The target was beta-microseminoprotein.

Target sequence: MKSLLGTLVVLATFVTLCNSQCYLIPNKNVALNECQDLDGVSHPLNSVWKTKDCKECTCGQDAISCCNTAAIPVDYDTDKCQKIFNTETCTFTVVEKKDPGKTCAVTGWVL

Starting binder sequence: NKKLLIIIIIIYVIFDLYLQKMLKKSGKKEQKKIFKEAKKFYKKMFKIAKKEFPDDDDEDVKLLKKQLRIQIEFMDKQIKRLN

Modelled complex:
């Protein structure tokens, strides 16, 4: 049975990670010294690895934490420009909607 | 002691909200400092929780201790990412 107080603690933790562009995968494996990721691959405690979708994951005692590795552009002219994501480099670029060969100025990025 | 547990959980939630507001207002260098101070705060809360509630019979105690460990490890991760 979940209580309101316990639920609030878990939700607050979730908010912290989401605001840092991260998420948790609960660690339910039988071994306390390793994590099993969503593909069934085992990782040692405290190890760090990268995923194919440009996330950086860490095996913690209670959960895997995965965070975006690409800085997200937030301060640019959104009317004339658009962001484009390159999965090979795990980076965003900001280009003109009418001419994607031209880059736009970006004054702010969020990691 | 249920009253003490409620107080600790309320402090946890309030600090988490405060942390998010501080992070939104901060640049990269200041964020690293904020994560270091948050780690210290969560470690202090964890020590208090272990001392005052050594058994994990209460489900709320179990969740609080688990989330405190997650937060401490997460602060470490964020500090390393900002190096």

Every structure described here, and every gain, loss or lack of change in binding, was computed rather than measured.

## Step 1: K77E

K77E was predicted to strengthen binding. In the binder's third helix, K77 had formed a salt bridge with target E56 and touched T58 and C67. With glutamate the pose shifted, and E77 lay against target I72 and F92 while pairing with K83. This site plausibly suited a side chain with a short nonpolar stem and an acidic tip. Elsewhere, binder K28 reached target Y23 and binder K66 paired with target D75, so the gain may have reflected the whole new arrangement. The variant became the current lead.

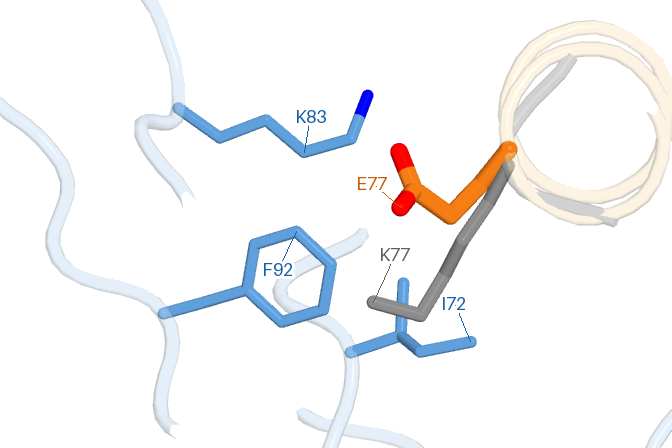
K77E beside target I72, K83 and F92, with the old binder laid onto the new pose, the old side chain gray, the new one orange and target residues blue. Only one of the repeated predictions is pictured each time, with dashes for its possible hydrogen bonds; a bond that most other predictions lack is treated as absent in the text.

## Step 2: K28V/F35Y

For K28V/F35Y, the predicted effect was strongly negative. In the second helix, K28 had rested against target Y23 and formed a salt bridge with D53, while F35 had touched target S20. Valine lacks lysine's reach and charge, and tyrosine adds a hydroxyl that needs room. The variant could not be placed reliably on the target, and either mutation could have been responsible.

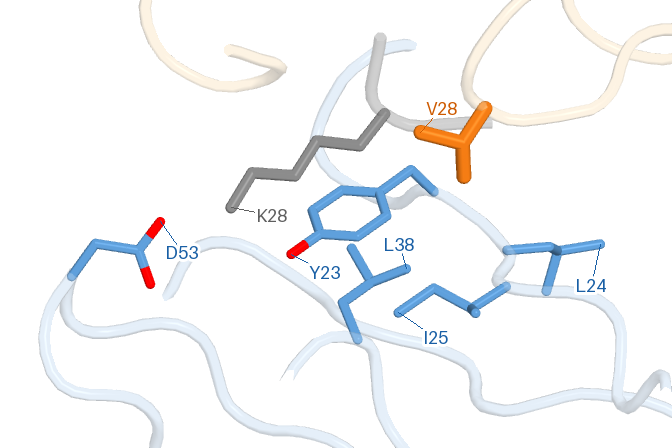
K28V with target Y23, L24, I25, L38 and D53.

## Step 3: I9V/Q20M

I9V/Q20M ranked better than the current lead. Both positions lay in the first helix. Valine kept isoleucine's contacts with target L5 and V9, while M20 settled against target V15, T16 and N19, which glutamine had only grazed. A nonpolar side chain may have suited that stretch of target helix better, although the two mutations were not tested separately. Both were carried forward.

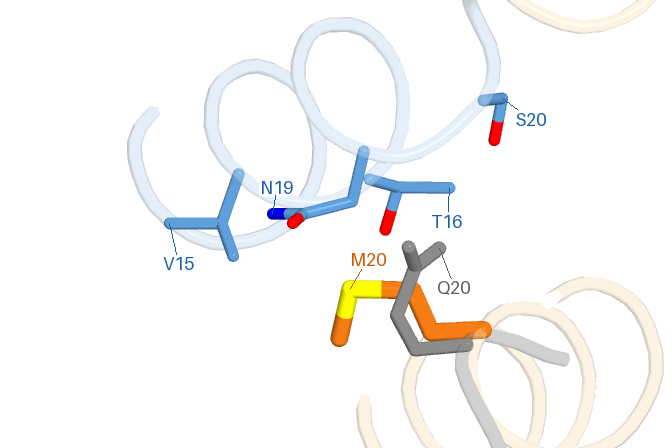
Q20M with target V15, T16, N19 and S20.

## Step 4: D16N

D16N left predicted binding essentially unchanged. Like aspartate, asparagine in the first helix touched target T16 and hydrogen-bonded to it, and it added a contact with A12. The two side chains are similar in size, which suggested that a short hydrogen-bonding group mattered more here than a negative charge. D16 was retained.

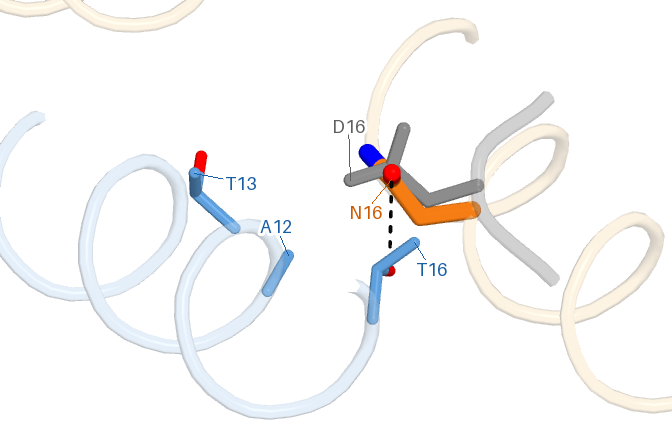
D16N with target A12, T13 and T16.

## Step 5: Q78N

The Q78N variant was predicted to bind worse. Near the end of the third helix, Q78 had made a hydrogen bond to target N68, whereas asparagine only brushed N68 and I72. The amide group was the same but sat one carbon closer to the backbone, probably too far from its partner. Glutamine stayed.

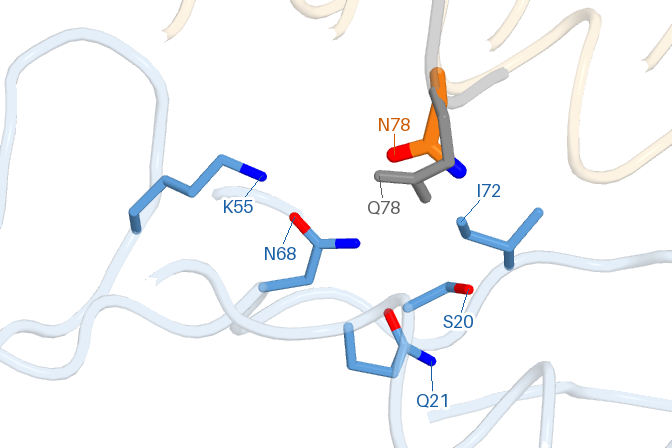
Q78N with target S20, Q21, K55, N68 and I72.

## Step 6: M20L

With M20L, the ranking hardly moved. Leucine lay against target V15, T16 and N19, just as methionine had. The site apparently accepted either a branched or an unbranched nonpolar side chain, with no special need for sulfur. The current lead kept M20.

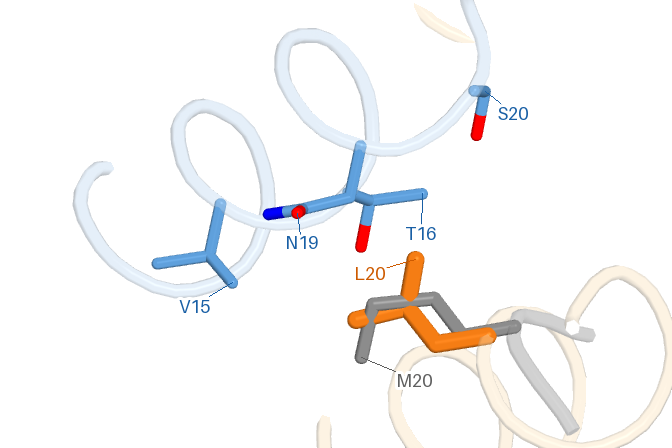
M20L with target V15, T16, N19 and S20.

## Step 7: D76G/E77K

D76G/E77K was predicted to weaken binding severely. D76 had made only glancing contact with target K83, but E77 had formed a salt bridge with it. The variant, which had no dependable binding geometry, lost both acidic groups and regained a lysine that could repel K83. Glycine may also have loosened the third helix. Neither mutation was kept.

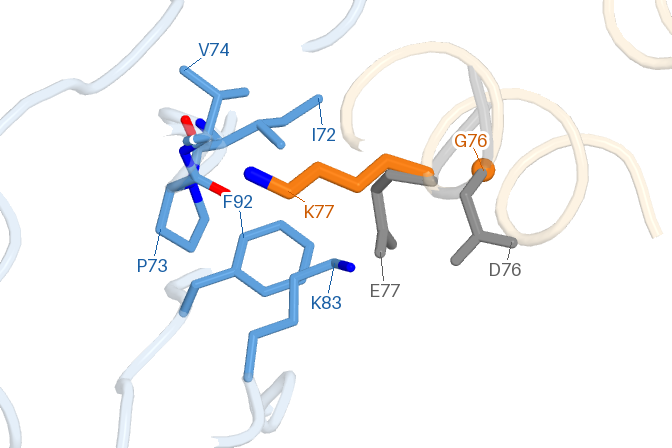
D76G/E77K with target I72, P73, V74, K83 and F92, the variant laid onto the earlier design's pose.

## Step 8: D16E/I70V

The predicted effect of D16E/I70V was negative. E16 still hydrogen-bonded to target T16, but its close packing moved from T16 to A12. In the third helix, V70 still touched target V74, though with a smaller side chain. Binder M20 also lost contact with target T16, and binder Q67 with target V10. A longer acid or a smaller hydrophobic residue could each have disturbed the fit, and the pair was set aside.

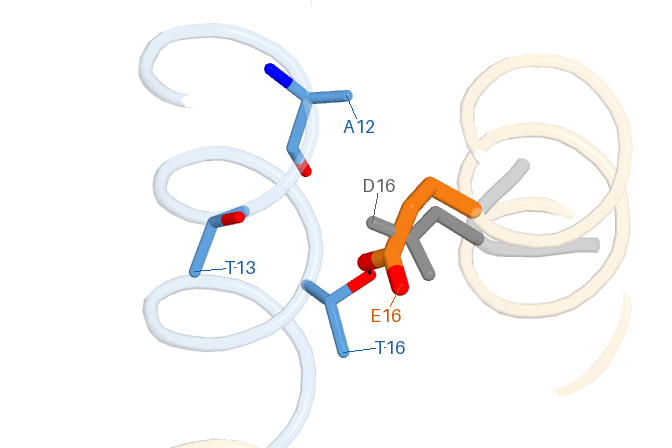
D16E with target A12, T13 and T16.

## Step 9: Y42G/E77Q

Y42G/E77Q ranked worse than the current lead. Q77 kept the contacts with target I72 and F92 but could not form the salt bridge to K83, consistent with a role for the charge. Position 42 had no lasting contact with the target before or after, yet replacing tyrosine with glycine could have destabilized the second helix. The loss therefore could not be assigned to E77Q alone, and both were dropped.

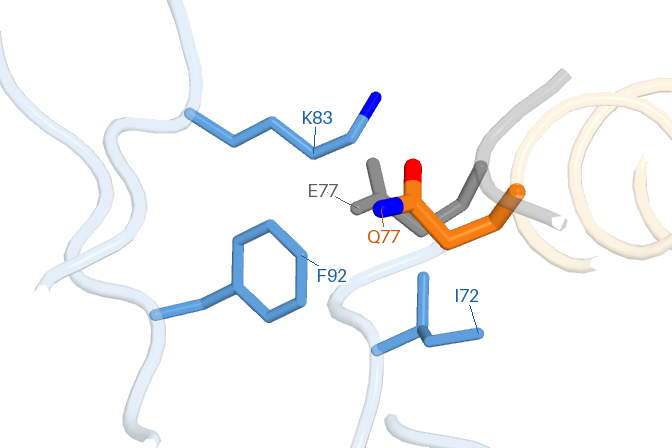
E77Q with target I72, K83 and F92.

## Step 10: Q71R/E73H

Q71R/E73H was predicted to bind far worse. In the third helix, Q71 had touched target T13, while E73 had lain against target V74 and Y76, hydrogen-bonding to Y76 and pairing with K83. Histidine would give up that acidic group, and arginine would bring bulk and charge to a largely nonpolar target helix. These remained possible explanations, since no trustworthy complex emerged. The current lead was unchanged.

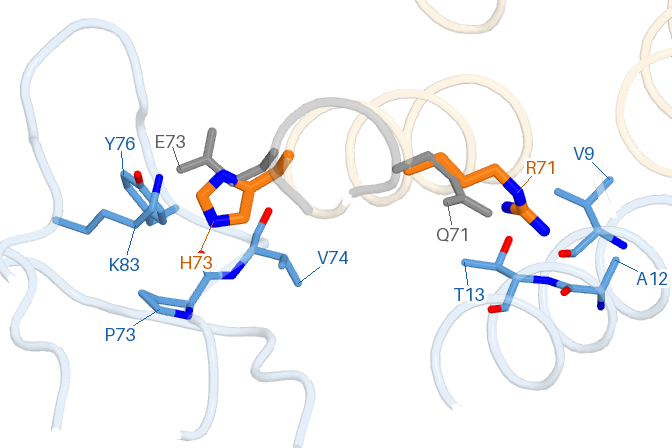
Q71R/E73H with target V9, A12, T13, P73, V74, Y76 and K83, the variant laid onto the earlier design's pose.

## Step 11: I70W/E77M

A large drop in ranking followed I70W/E77M. I70 had fitted against target V74, where tryptophan may have been too bulky. Methionine at 77 could in principle cover target I72 and F92, but it offered no charge for K83. The variant's position on the target was too uncertain to distinguish these effects, and it was discarded.

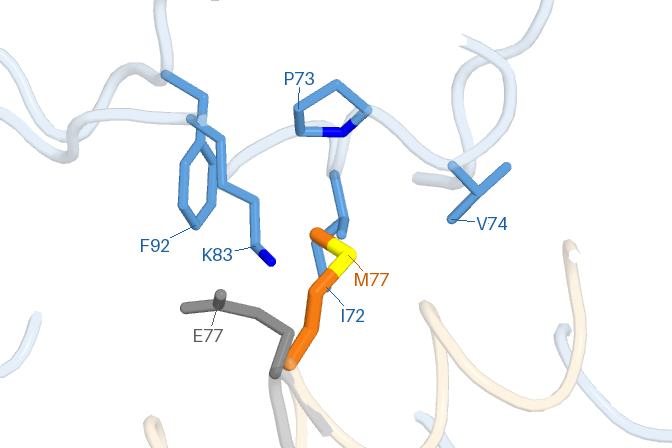
E77M with target I72, P73, V74, K83 and F92, the variant laid onto the earlier design's pose.

## Step 12: F74Y/E77R

F74Y/E77R was predicted to weaken binding greatly. Binder F74 had nestled among target L17, S20, Q21, I72, V74 and V110, between the target's helix and strands. A hydroxyl might be hard to bury in that mostly nonpolar site, and arginine at 77 would again set a positive charge near target K83. No convincing binding mode was found, so F74 and E77 remained.

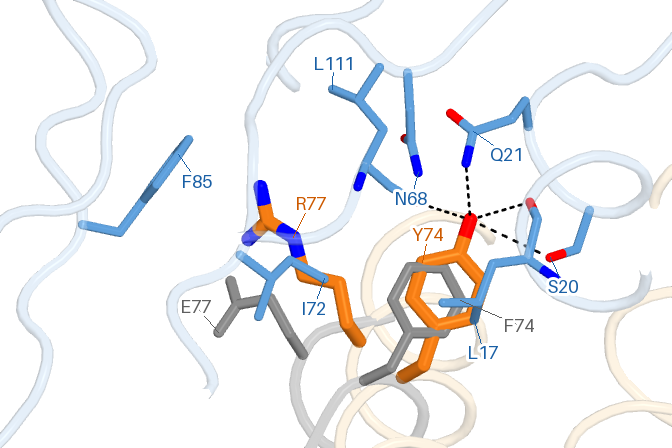
F74Y/E77R with target L17, S20, Q21, N68, I72, F85 and L111.

## Step 13: M20A/L68T

For M20A/L68T, the predicted effect was positive. Alanine kept the contacts with target V15 and N19 but lost the one with T16. Position 68, in the third helix, stayed off the interface. Nearby in the first helix, binder D16 gained a hydrogen bond to the backbone of target T13, and its own backbone bonded to target T16. The smaller residue at 20 may have let the helices settle closer, though L68T could have contributed indirectly. This variant became the current lead.

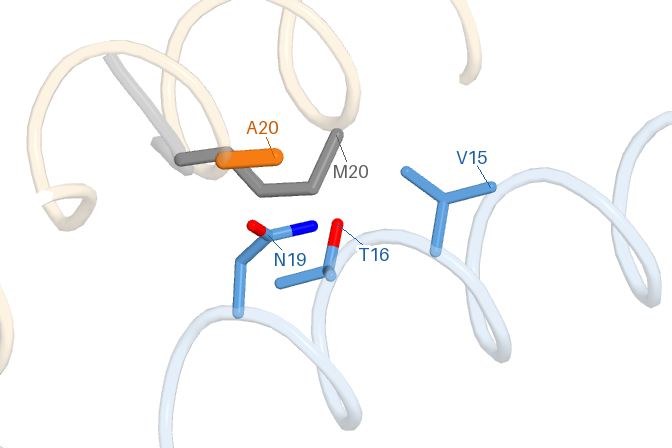
M20A with target V15, T16 and N19.

## Step 14: A20S/R69D

A20S/R69D ranked far worse. A20 had touched target V15 and N19, while R69, in the third helix, had bonded to the backbone of target V74 and formed a salt bridge with D75. Aspartate would face D75 with a like charge, and serine would make position 20 more polar. The charge reversal seemed the more drastic change, but it was not isolated and the modelled complex was unreliable. Both were rejected.

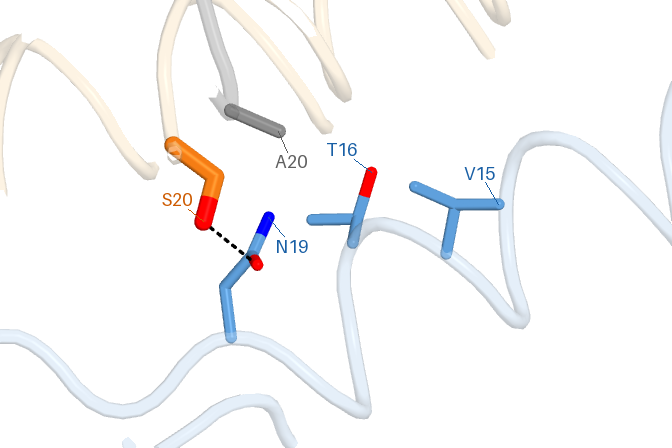
A20S with target V15, T16 and N19.

## Step 15: A20K/K28V

The A20K/K28V variant was predicted to bind much worse, and its placement on the target was unresolved. Lysine introduced a charge where alanine had met target V15 and N19. Size alone was an unlikely problem, since methionine and leucine had fitted there. Valine again removed the lysine that reached target Y23 and D53. The parallel with step 2 cast suspicion on K28V without proving its role, and the current lead stood.

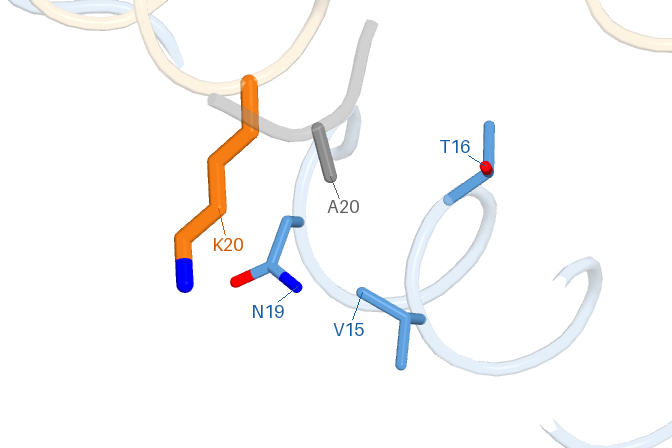
A20K with target V15, T16 and N19.

## Step 16: K66R/R81K

K66R/R81K was predicted to strengthen binding. In the third helix, R66 preserved lysine's salt bridge with target D75. R81 had lain against target F85, whereas K81 only skimmed D53 and A70. Binder Y12 and D16 gained packing against target T13, and binder L23 reached target N19, but other contacts were lost. Arginine's broader charged group may have suited D75, although the contacts did not clearly explain the gain. Both mutations were carried forward.

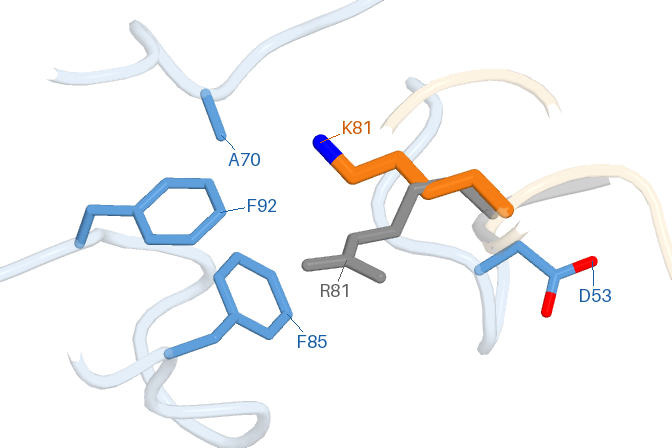
R81K with target D53, A70, F85 and F92.

## Step 17: D16F/D60Y

The predicted effect of D16F/D60Y was sharply negative. D16 had hydrogen-bonded to target T16 and the backbone of T13. D60, early in the third helix, had bonded to the backbone of target L4, L5 and G6, where an acidic group could cap the start of the target helix. Large aromatic rings would probably reproduce neither arrangement, and the variant had no well-defined place on the target. Both aspartates were kept.

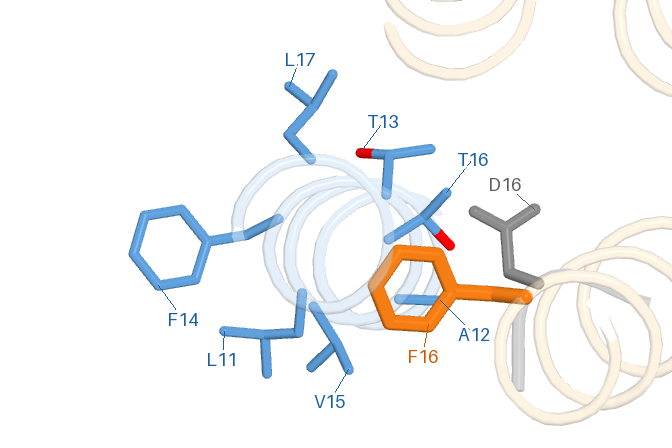
D16F with target residues L11 through L17, the variant laid onto the earlier design's pose.

## Step 18: I6L/E77L

I6L/E77L ranked far below the current lead. Binder I6, in the first helix, had touched target L5, and leucine was a chemically mild substitute. Leucine at 77 removed the acidic partner of target K83, making it the likelier cause, though no credible complex was available to support this. Neither mutation was adopted.

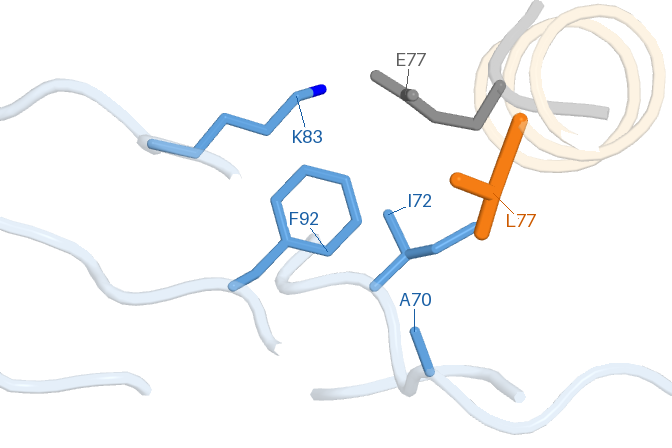
E77L with target A70, I72, K83 and F92, the variant laid onto the earlier design's pose.

## Step 19: K28H/L64F

K28H/L64F was predicted to weaken binding markedly. H28 still touched target Y23 and also reached L38, but the salt bridge to D53 disappeared. In the third helix, F64 contacted target V9 as leucine had, while binder A20 lost contact with target V15. The missing charge or the bulkier ring may have been costly, but the contacts only partly accounted for so large a drop. The pair was not kept.

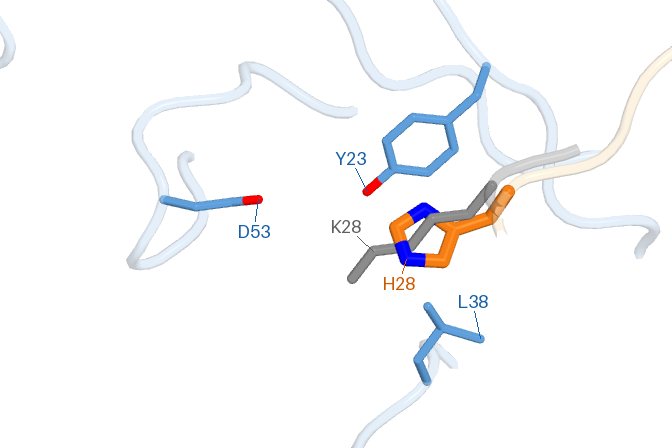
K28H with target Y23, L38 and D53.

## The resulting design

The best design came from step 16 and carried I9V/Q20A/K66R/L68T/K77E/R81K. It ranked far better than the starting binder, and its interface was predicted with confidence.

Final binder sequence: NKKLLIIIVIIYVIFDLYLAKMLKKSGKKEQKKIFKEAKKFYKKMFKIAKKEFPDDDDEDVKLLKRQTRIQIEFMDEQIKKLN

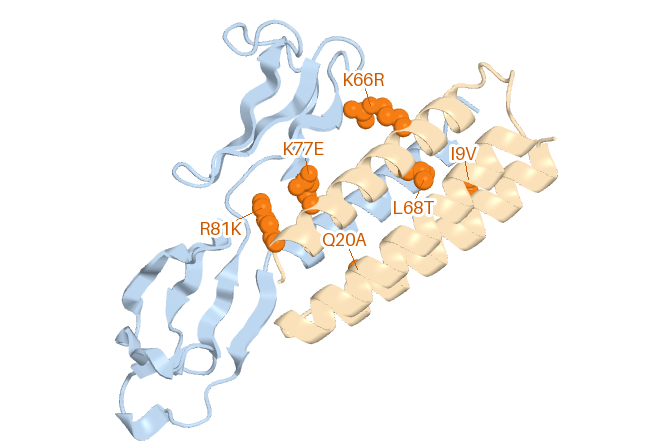
The whole final complex, with the target pale blue, the binder pale orange and the side chains that differ from the start as orange spheres.

Along the target's N-terminal helix, the predictions favored nonpolar binder residues at 6, 9, 13 and 20, with alanine sufficient at 20. They also favored short hydrogen-bonding side chains: aspartate or asparagine at 16, facing target T16, and aspartate at 60, at the start of that helix. Binder I70 and F74 covered the nonpolar surface formed by target L17, I72, V74 and V110, while position 78 appeared to need glutamine's length to reach target N68.

Around these contacts, the predictions favored complementary charges. Binder E77, the mutation with the clearest individual support, joined E73 in pairing with target K83. Binder R66 and R69 paired with target D75, and binder K28 with target D53. The changes to avoid were removing or reversing these charges, adding bulk at 16, 60 or 70, and placing glycine within the helices, although those warnings all rested on paired mutations.